The target is a DUF1488 domain-containing protein from Paraburkholderia: MEKPEFEPQILASRQGVSFRLVRGQTLVECVITTAALEAHFWLEDRADDLRILRTFRDGYSRIRAIAERKLLAHLGARVELTPDDFGRH

The starting design is a 91-residue minibinder: MRRFAEMSFEELEEEFDALFREVRRLERRAERLGASEEVREDIRSLRRMVRSWEDYVEETGPEDEGYEAYLTDTQRMFYIVLRRVRRALAQ

Computed backbone of the complex, before any changes:
Amino acid sequence: MEKPEFEPQILASRQGVSFRLVRGQTLVECVITTAALEAHFWLEDRADDLRILRTFRDGYSRIRAIAERKLLAHLGARVELTPDDFGRH
Amino acid sequence: MRRFAEMSFEELEEEFDALFREVRRLERRAERLGASEEVREDIRSLRRMVRSWEDYVEETGPEDEGYEAYLTDTQRMFYIVLRRVRRALAQ
């Protein structure tokens, strides 16, 4: 099972989950919004923190793949994943 | 495990029907065993994933962008959750 190298954290705003990717020798800060988890990862409305993190971990390989693609396209130091990043399907 | 992305439409529909029946069996077993709310939530997620696939393949085919990736990635998530549920109910 693919696992994040660094512990994911729920943002203080509870609007997303932060995580990190490695790009060569640097760390890239990433966030996936709670809206994206609800729209594309079957997270329930009003889910508690443990459920949010579990959903993130269950879907991590897909989240990582999309984040890596977005990082390649944007050359930025930070990646934010929203519902639109998972497209139509 | 056969990859969804390698199946025809007819094969996918048969597979989704079989998985839906499996999820229903797990729901009944969880009820009989008095499974935790966490396990019950996992089973509900499995059911919603199967329904999402049924809707998806009616409107989307292999020629559409993202078809293979979507099916492959969500199949992986489904089986992570399914394995966890099976272990919790196997006792």

The target site combines helical residues, including R51, R54, D58, S61 and R62, with loop residues such as F41, W42, E44 and H89. The binder faces it with helices 2 and 3. All structures and outcomes here come from computational prediction, not measurement. Each mutant of the binder is compared with its parent, the best design so far.

## D42G

What happens when D42G removes the helix 2 aspartate that forms salt bridges with target R51 and R54, near target D58?

The mutant scores far below the parent and has no reliable binding pose. Glycine probably costs both charge pairing and helix stability.

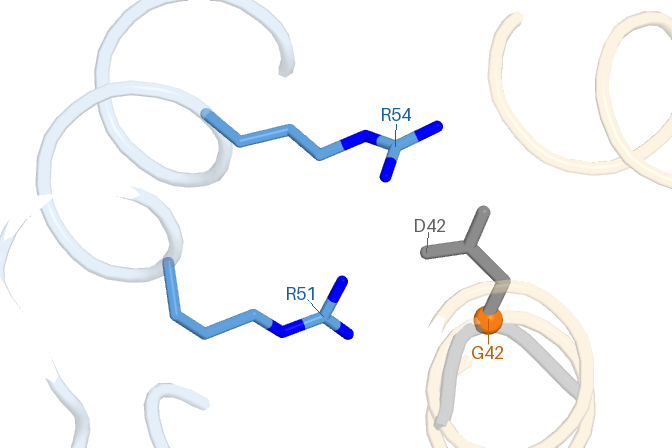
D42G on the parent's pose, with the old side chain gray, the new residue orange, and target R51 and R54 blue. Dashes in these pictures mark polar contacts in a single prediction; the discussion ignores those that don't recur across predictions.

## D42G+M49V+Y70L

What if D42G comes with M49V+Y70L, where M49 rests on target W42 and Y70 on target R62 and H89?

This is expected to reduce affinity greatly, and no dependable complex emerges. D42G alone could account for that, so the other changes cannot be judged.

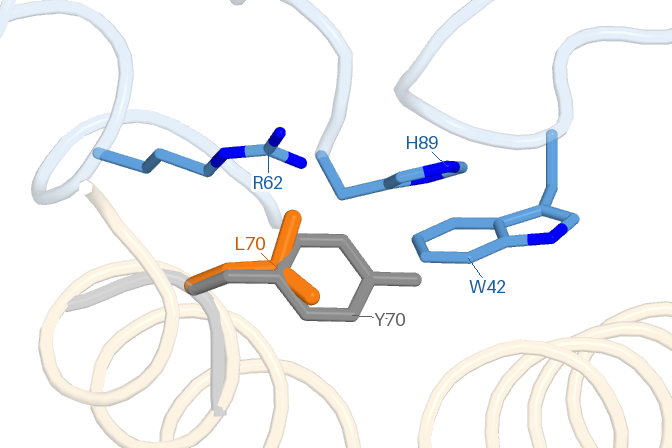
Y70L on the parent's pose, beside target W42, R62 and H89.

## R48V+M49W+R84Y

Binder R48 and M49 contact target W42, while R84 lies against target R54 and pairs with D58. How does R48V+M49W+R84Y fare?

It scores far below the parent, with its placement uncertain. Losing the arginines' polar contacts may matter, as may crowding by the new rings.

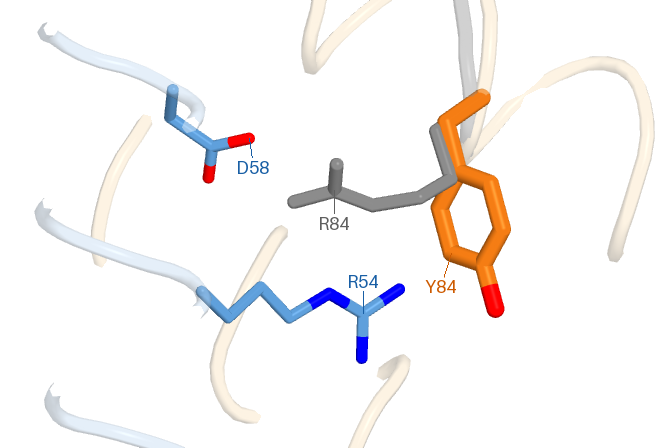
R84Y on the parent's pose, beside target R54 and D58.

## E41R+Y56H+D73A

What does E41R+Y56H+D73A do, replacing residues that meet target R51, H89 and R62, respectively?

A large reduction in affinity is expected, and the pose is unresolved. Arginine at binder position 41 could turn a salt bridge with target R51 into repulsion, though that change is not isolated.

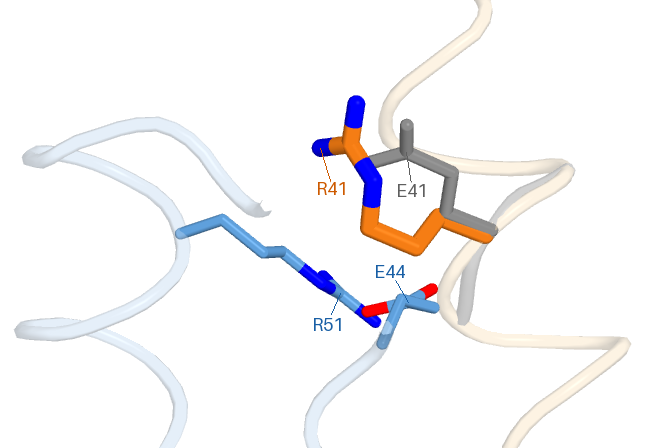
E41R on the parent's pose, near target E44 and R51.

## Y56L

Binder Y56 leans against target H89. What follows from Y56L alone?

The mutant scores far below the parent and cannot be placed reliably. Leucine is also hydrophobic, so tyrosine's ring, reach or hydroxyl probably matters here.

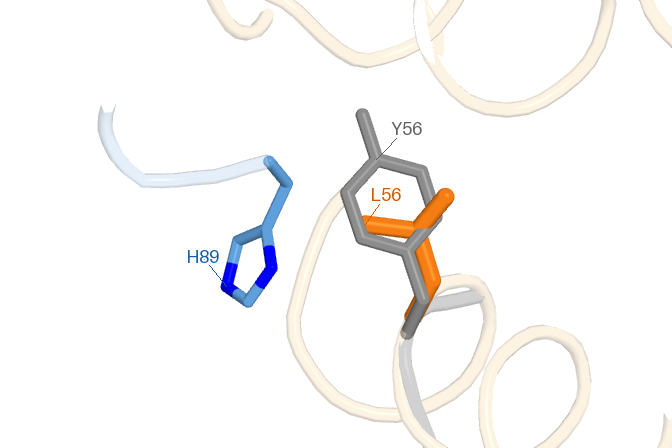
Y56L on the parent's pose, next to target H89.

## D42L+S45E+R84L

Binder D42 pairs with target R51 and R54, S45 hydrogen-bonds to target R51, and R84 pairs with target D58. What about D42L+S45E+R84L?

These changes are expected to reduce affinity sharply, leaving no trustworthy pose. Leucines cannot form salt bridges, and the added glutamate apparently does not compensate.

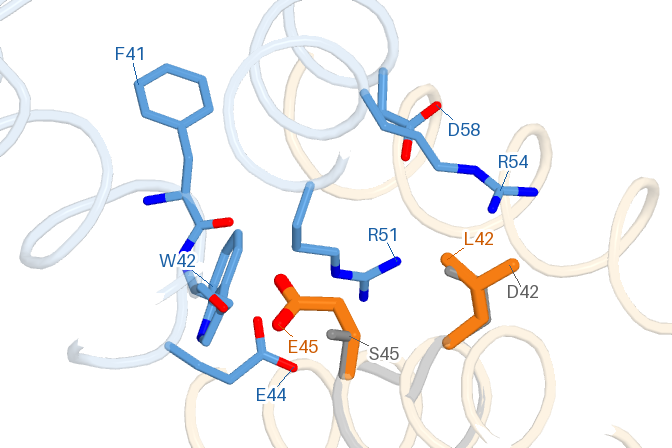
S45E and D42L on the parent's pose, with target W42, R51, R54 and D58.

## G66Q+Y70Q+M77Y

Binder G66 is a loop residue without steady target contact, Y70 touches target R62 and H89, and M77 nestles among target F41, W42, D58 and G59. How does G66Q+Y70Q+M77Y compare?

It scores far below the parent, with no convincing complex. A rigid tyrosine may not fit where flexible methionine does, but the other changes could contribute.

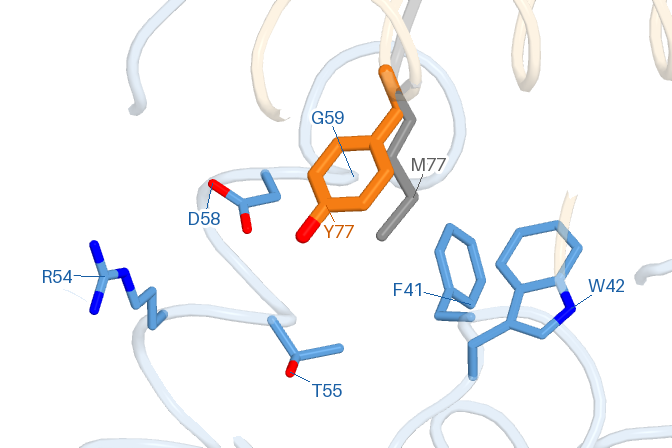
M77Y on the parent's pose, among target F41, W42, D58 and G59.

## M1E

The binder's first residue makes no lasting contact with the target. What is the effect of M1E?

The mutant scores above the parent and takes its place. The glutamate makes no lasting contact either, so the interface does not explain the gain.

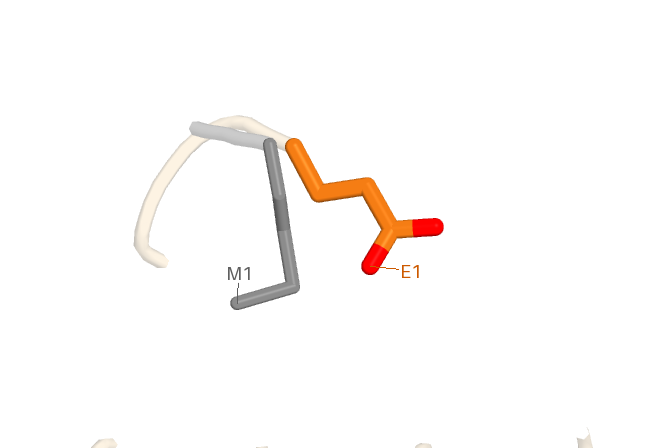
M1E, with no target residue close enough to draw.

## E41I+S45M+R48L

Binder E41 and S45 make polar contacts with target R51, and R48 hydrogen-bonds to the backbone of target W42. What comes of E41I+S45M+R48L?

The set is expected to enhance affinity and is carried forward. M45 now lies against target W42, while I41 and L48 only graze the target. Binder E38 gains a salt bridge to target R51, and T74 reaches target R62. Extra nonpolar cover for the tryptophan is a plausible reason, though no single change can be credited.

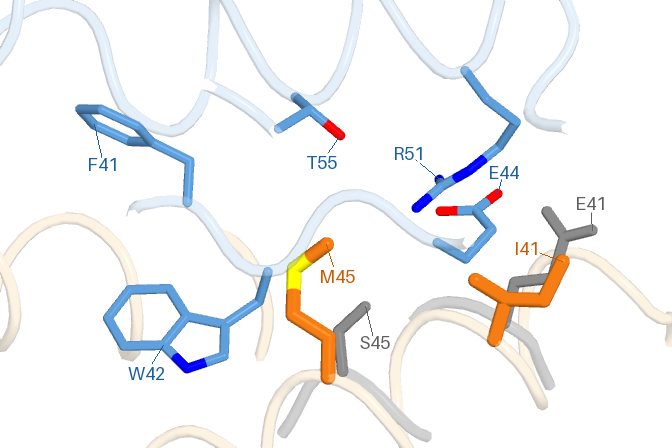
S45M and E41I, with target F41, W42, E44, R51 and T55.

## E38K+Y70M+R84P

Binder E38 and R84 pair with target R51 and D58, and Y70 meets target R62 and H89. Where does E38K+Y70M+R84P land?

It scores far below the parent and lacks a credible pose. Lysine may repel target R51, while proline gives up a salt bridge and may distort helix 3.

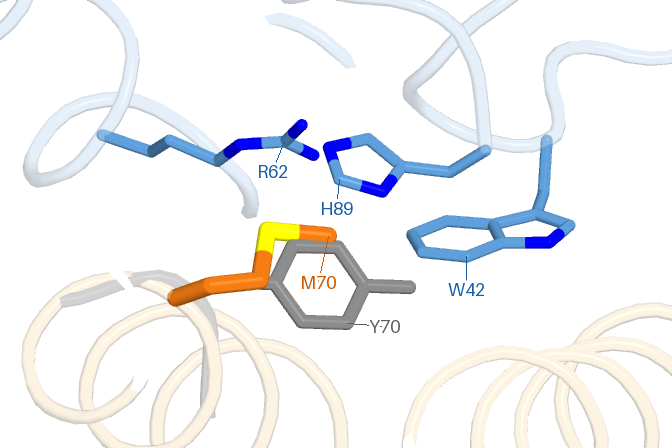
Y70M on the parent's pose, near target W42, R62 and H89.

## F9R

Binder F9, in helix 1, has no steady partner on the target. Does F9R matter?

It scores about level with the parent and is not kept. The arginine finds no partner either, which may be why little changes.

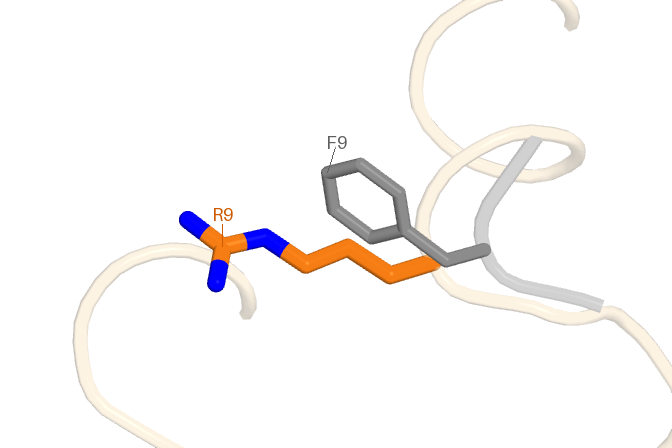
F9R, with no target residue within drawing range.

## M49S+D73N+I80T

Binder M49 touches target W42, D73 touches target R62, and I80 brushes target E2 and D58. What does M49S+D73N+I80T bring?

Affinity is expected to be much reduced, and the binder's placement is unclear. Trading two hydrophobic side chains for small polar ones may loosen the packing.

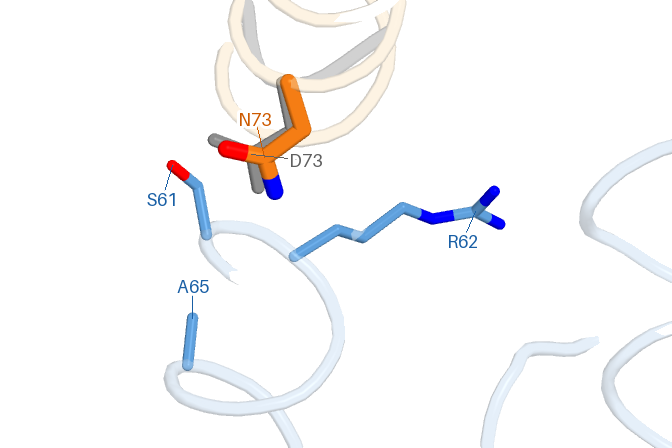
D73N on the parent's pose, beside target S61, R62 and A65.

## D73F+M77V+R84K

Along helix 3, D73 meets target R62, M77 sits by target F41 and W42, and R84 pairs with target D58. How does D73F+M77V+R84K do?

The mutant scores far below the parent, without a dependable pose. Valine may be too short, phenylalanine too bulky, or lysine a poor geometric match despite its charge. These possibilities cannot be separated.

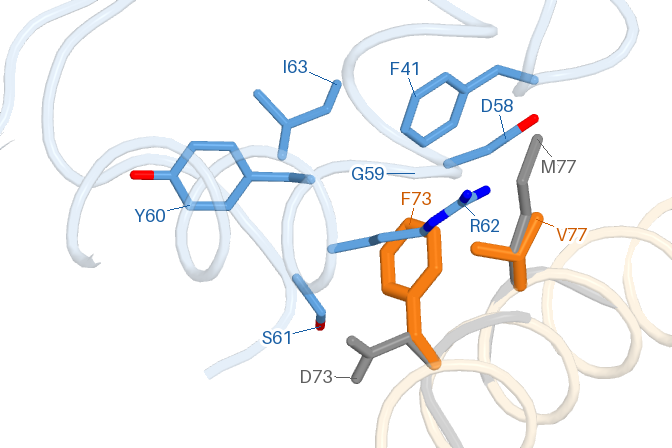
M77V and D73F on the parent's pose, with target F41, D58, G59 and R62.

## I41N+R76N+I80Y

Binder I41 grazes target E44 and R51, R76 hydrogen-bonds to target S61, and I80 skims target E2 and D58. What results from I41N+R76N+I80Y?

It is expected to reduce affinity greatly. The binder adopts a different pose, with N41 hydrogen-bonding to the backbone of target E5 and touching F6. N76 has no steady partner, and Y80 just reaches target Q9. These contacts seem a poor substitute for the original ones.

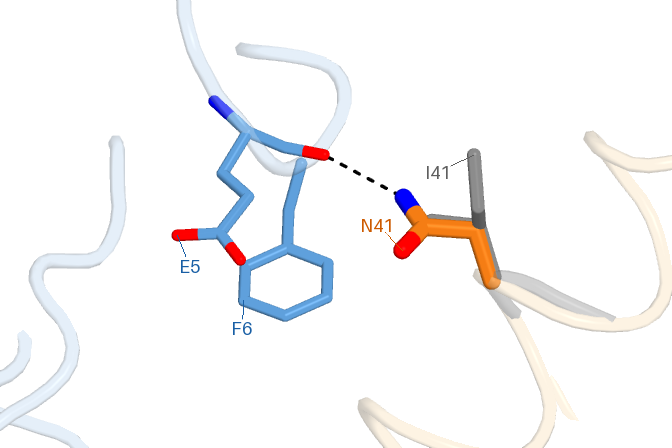
I41N near target E5 and F6, with the parent laid onto the new pose.

## E38D+L48R+R76E

Binder E38 pairs with target R51, L48 lightly touches target W42, and R76 contacts target E2 and S61. What happens with E38D+L48R+R76E?

This mutant scores above the parent and replaces it. D38 keeps the salt bridge, and E76 keeps the hydrogen bond to target S61. The restored R48 lies on target W42 and hydrogen-bonds to its backbone, while binder R44 gains a salt bridge to target E44. The firmer hold on that loop may explain the gain, but the changes are not tested separately.

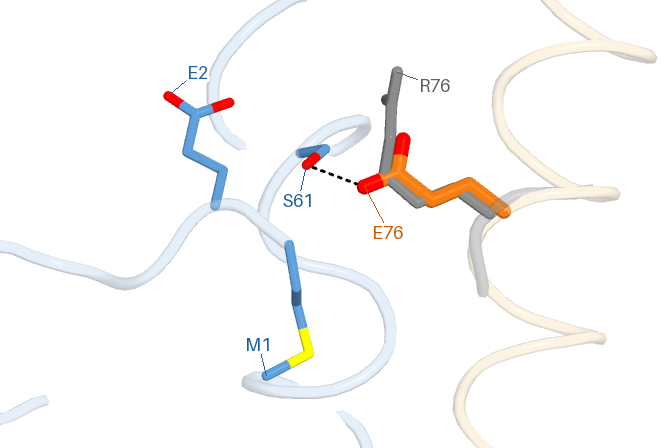
R76E, with target M1, E2 and S61.

## Y70W

Binder Y70 now rests against target R62. What does the larger ring of Y70W do?

Expected affinity is about unchanged, and the parent stays. W70 contacts target W42 and H89 instead, apparently an even trade.

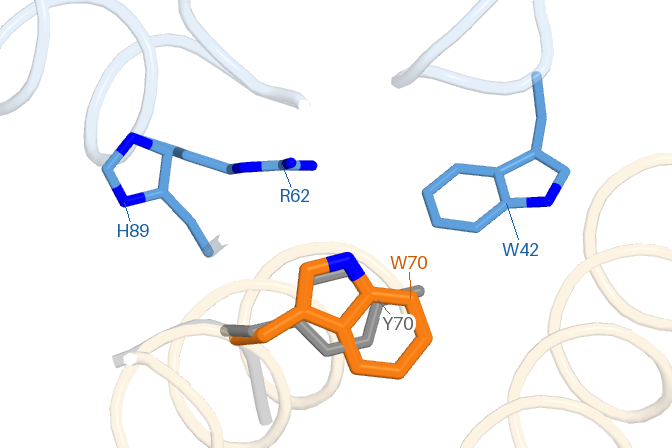
Y70W, with target W42, R62 and H89.

## D73A

Binder D73 also lies against target R62. How does D73A fare on its own?

It scores about the same as the parent and is not adopted. Alanine keeps the contact, suggesting that the negative charge adds little in this parent.

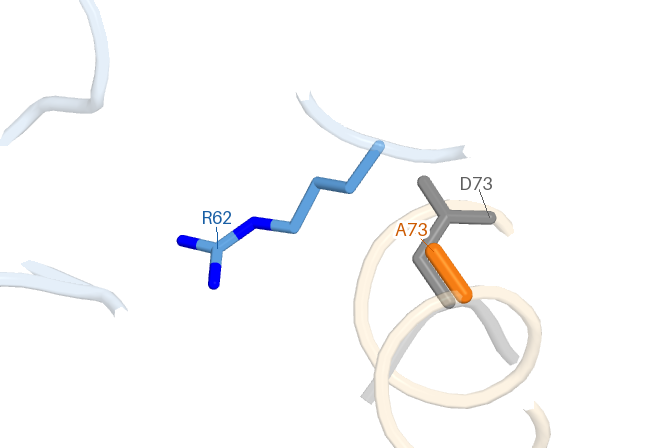
D73A, next to target R62.

## The overall picture

The best design carries M1E+E38D+E41I+S45M+R76E and scores far above the start, with a confidently predicted interface.

Its sequence is: ERRFAEMSFEELEEEFDALFREVRRLERRAERLGASEDVRIDIRMLRRMVRSWEDYVEETGPEDEGYEAYLTDTQEMFYIVLRRVRRALAQ

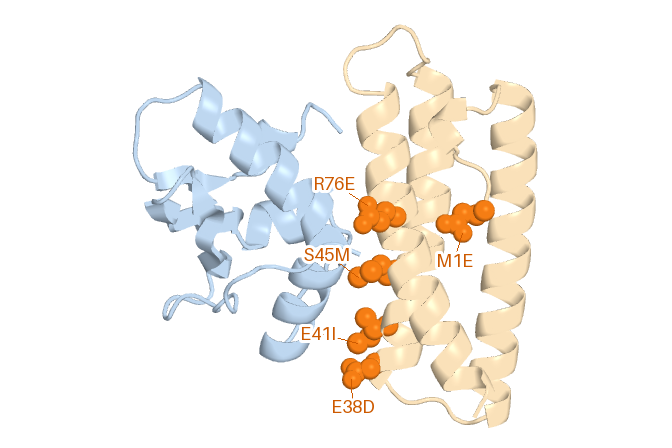
The final complex, with the target pale blue, the binder pale orange, and side chains that differ from the start as orange spheres.

What does this target want from a binder? The predictions favor close packing around target W42, supplied by binder M45, M49, T74 and M77, with hydrogen bonds from R48 and S52. Around that patch they favor complementary charges: an acid at binder position 38 for target R51, R44 for target E44, and R84 for target D58. Binder I41, I80 and V81 add nonpolar contact, and E76 hydrogen-bonds to target S61. Binder position 70 accepts tyrosine or tryptophan, and position 73 aspartate or alanine.

The clearest changes to avoid are D42G and Y56L. Each alone is predicted to weaken the starting design greatly, although the final model shows neither D42's salt bridges nor Y56's contact. The predictions also disfavor replacing binder M49, M77 or R84, or placing positive charge at positions 38 and 41, but that evidence comes only from combined changes.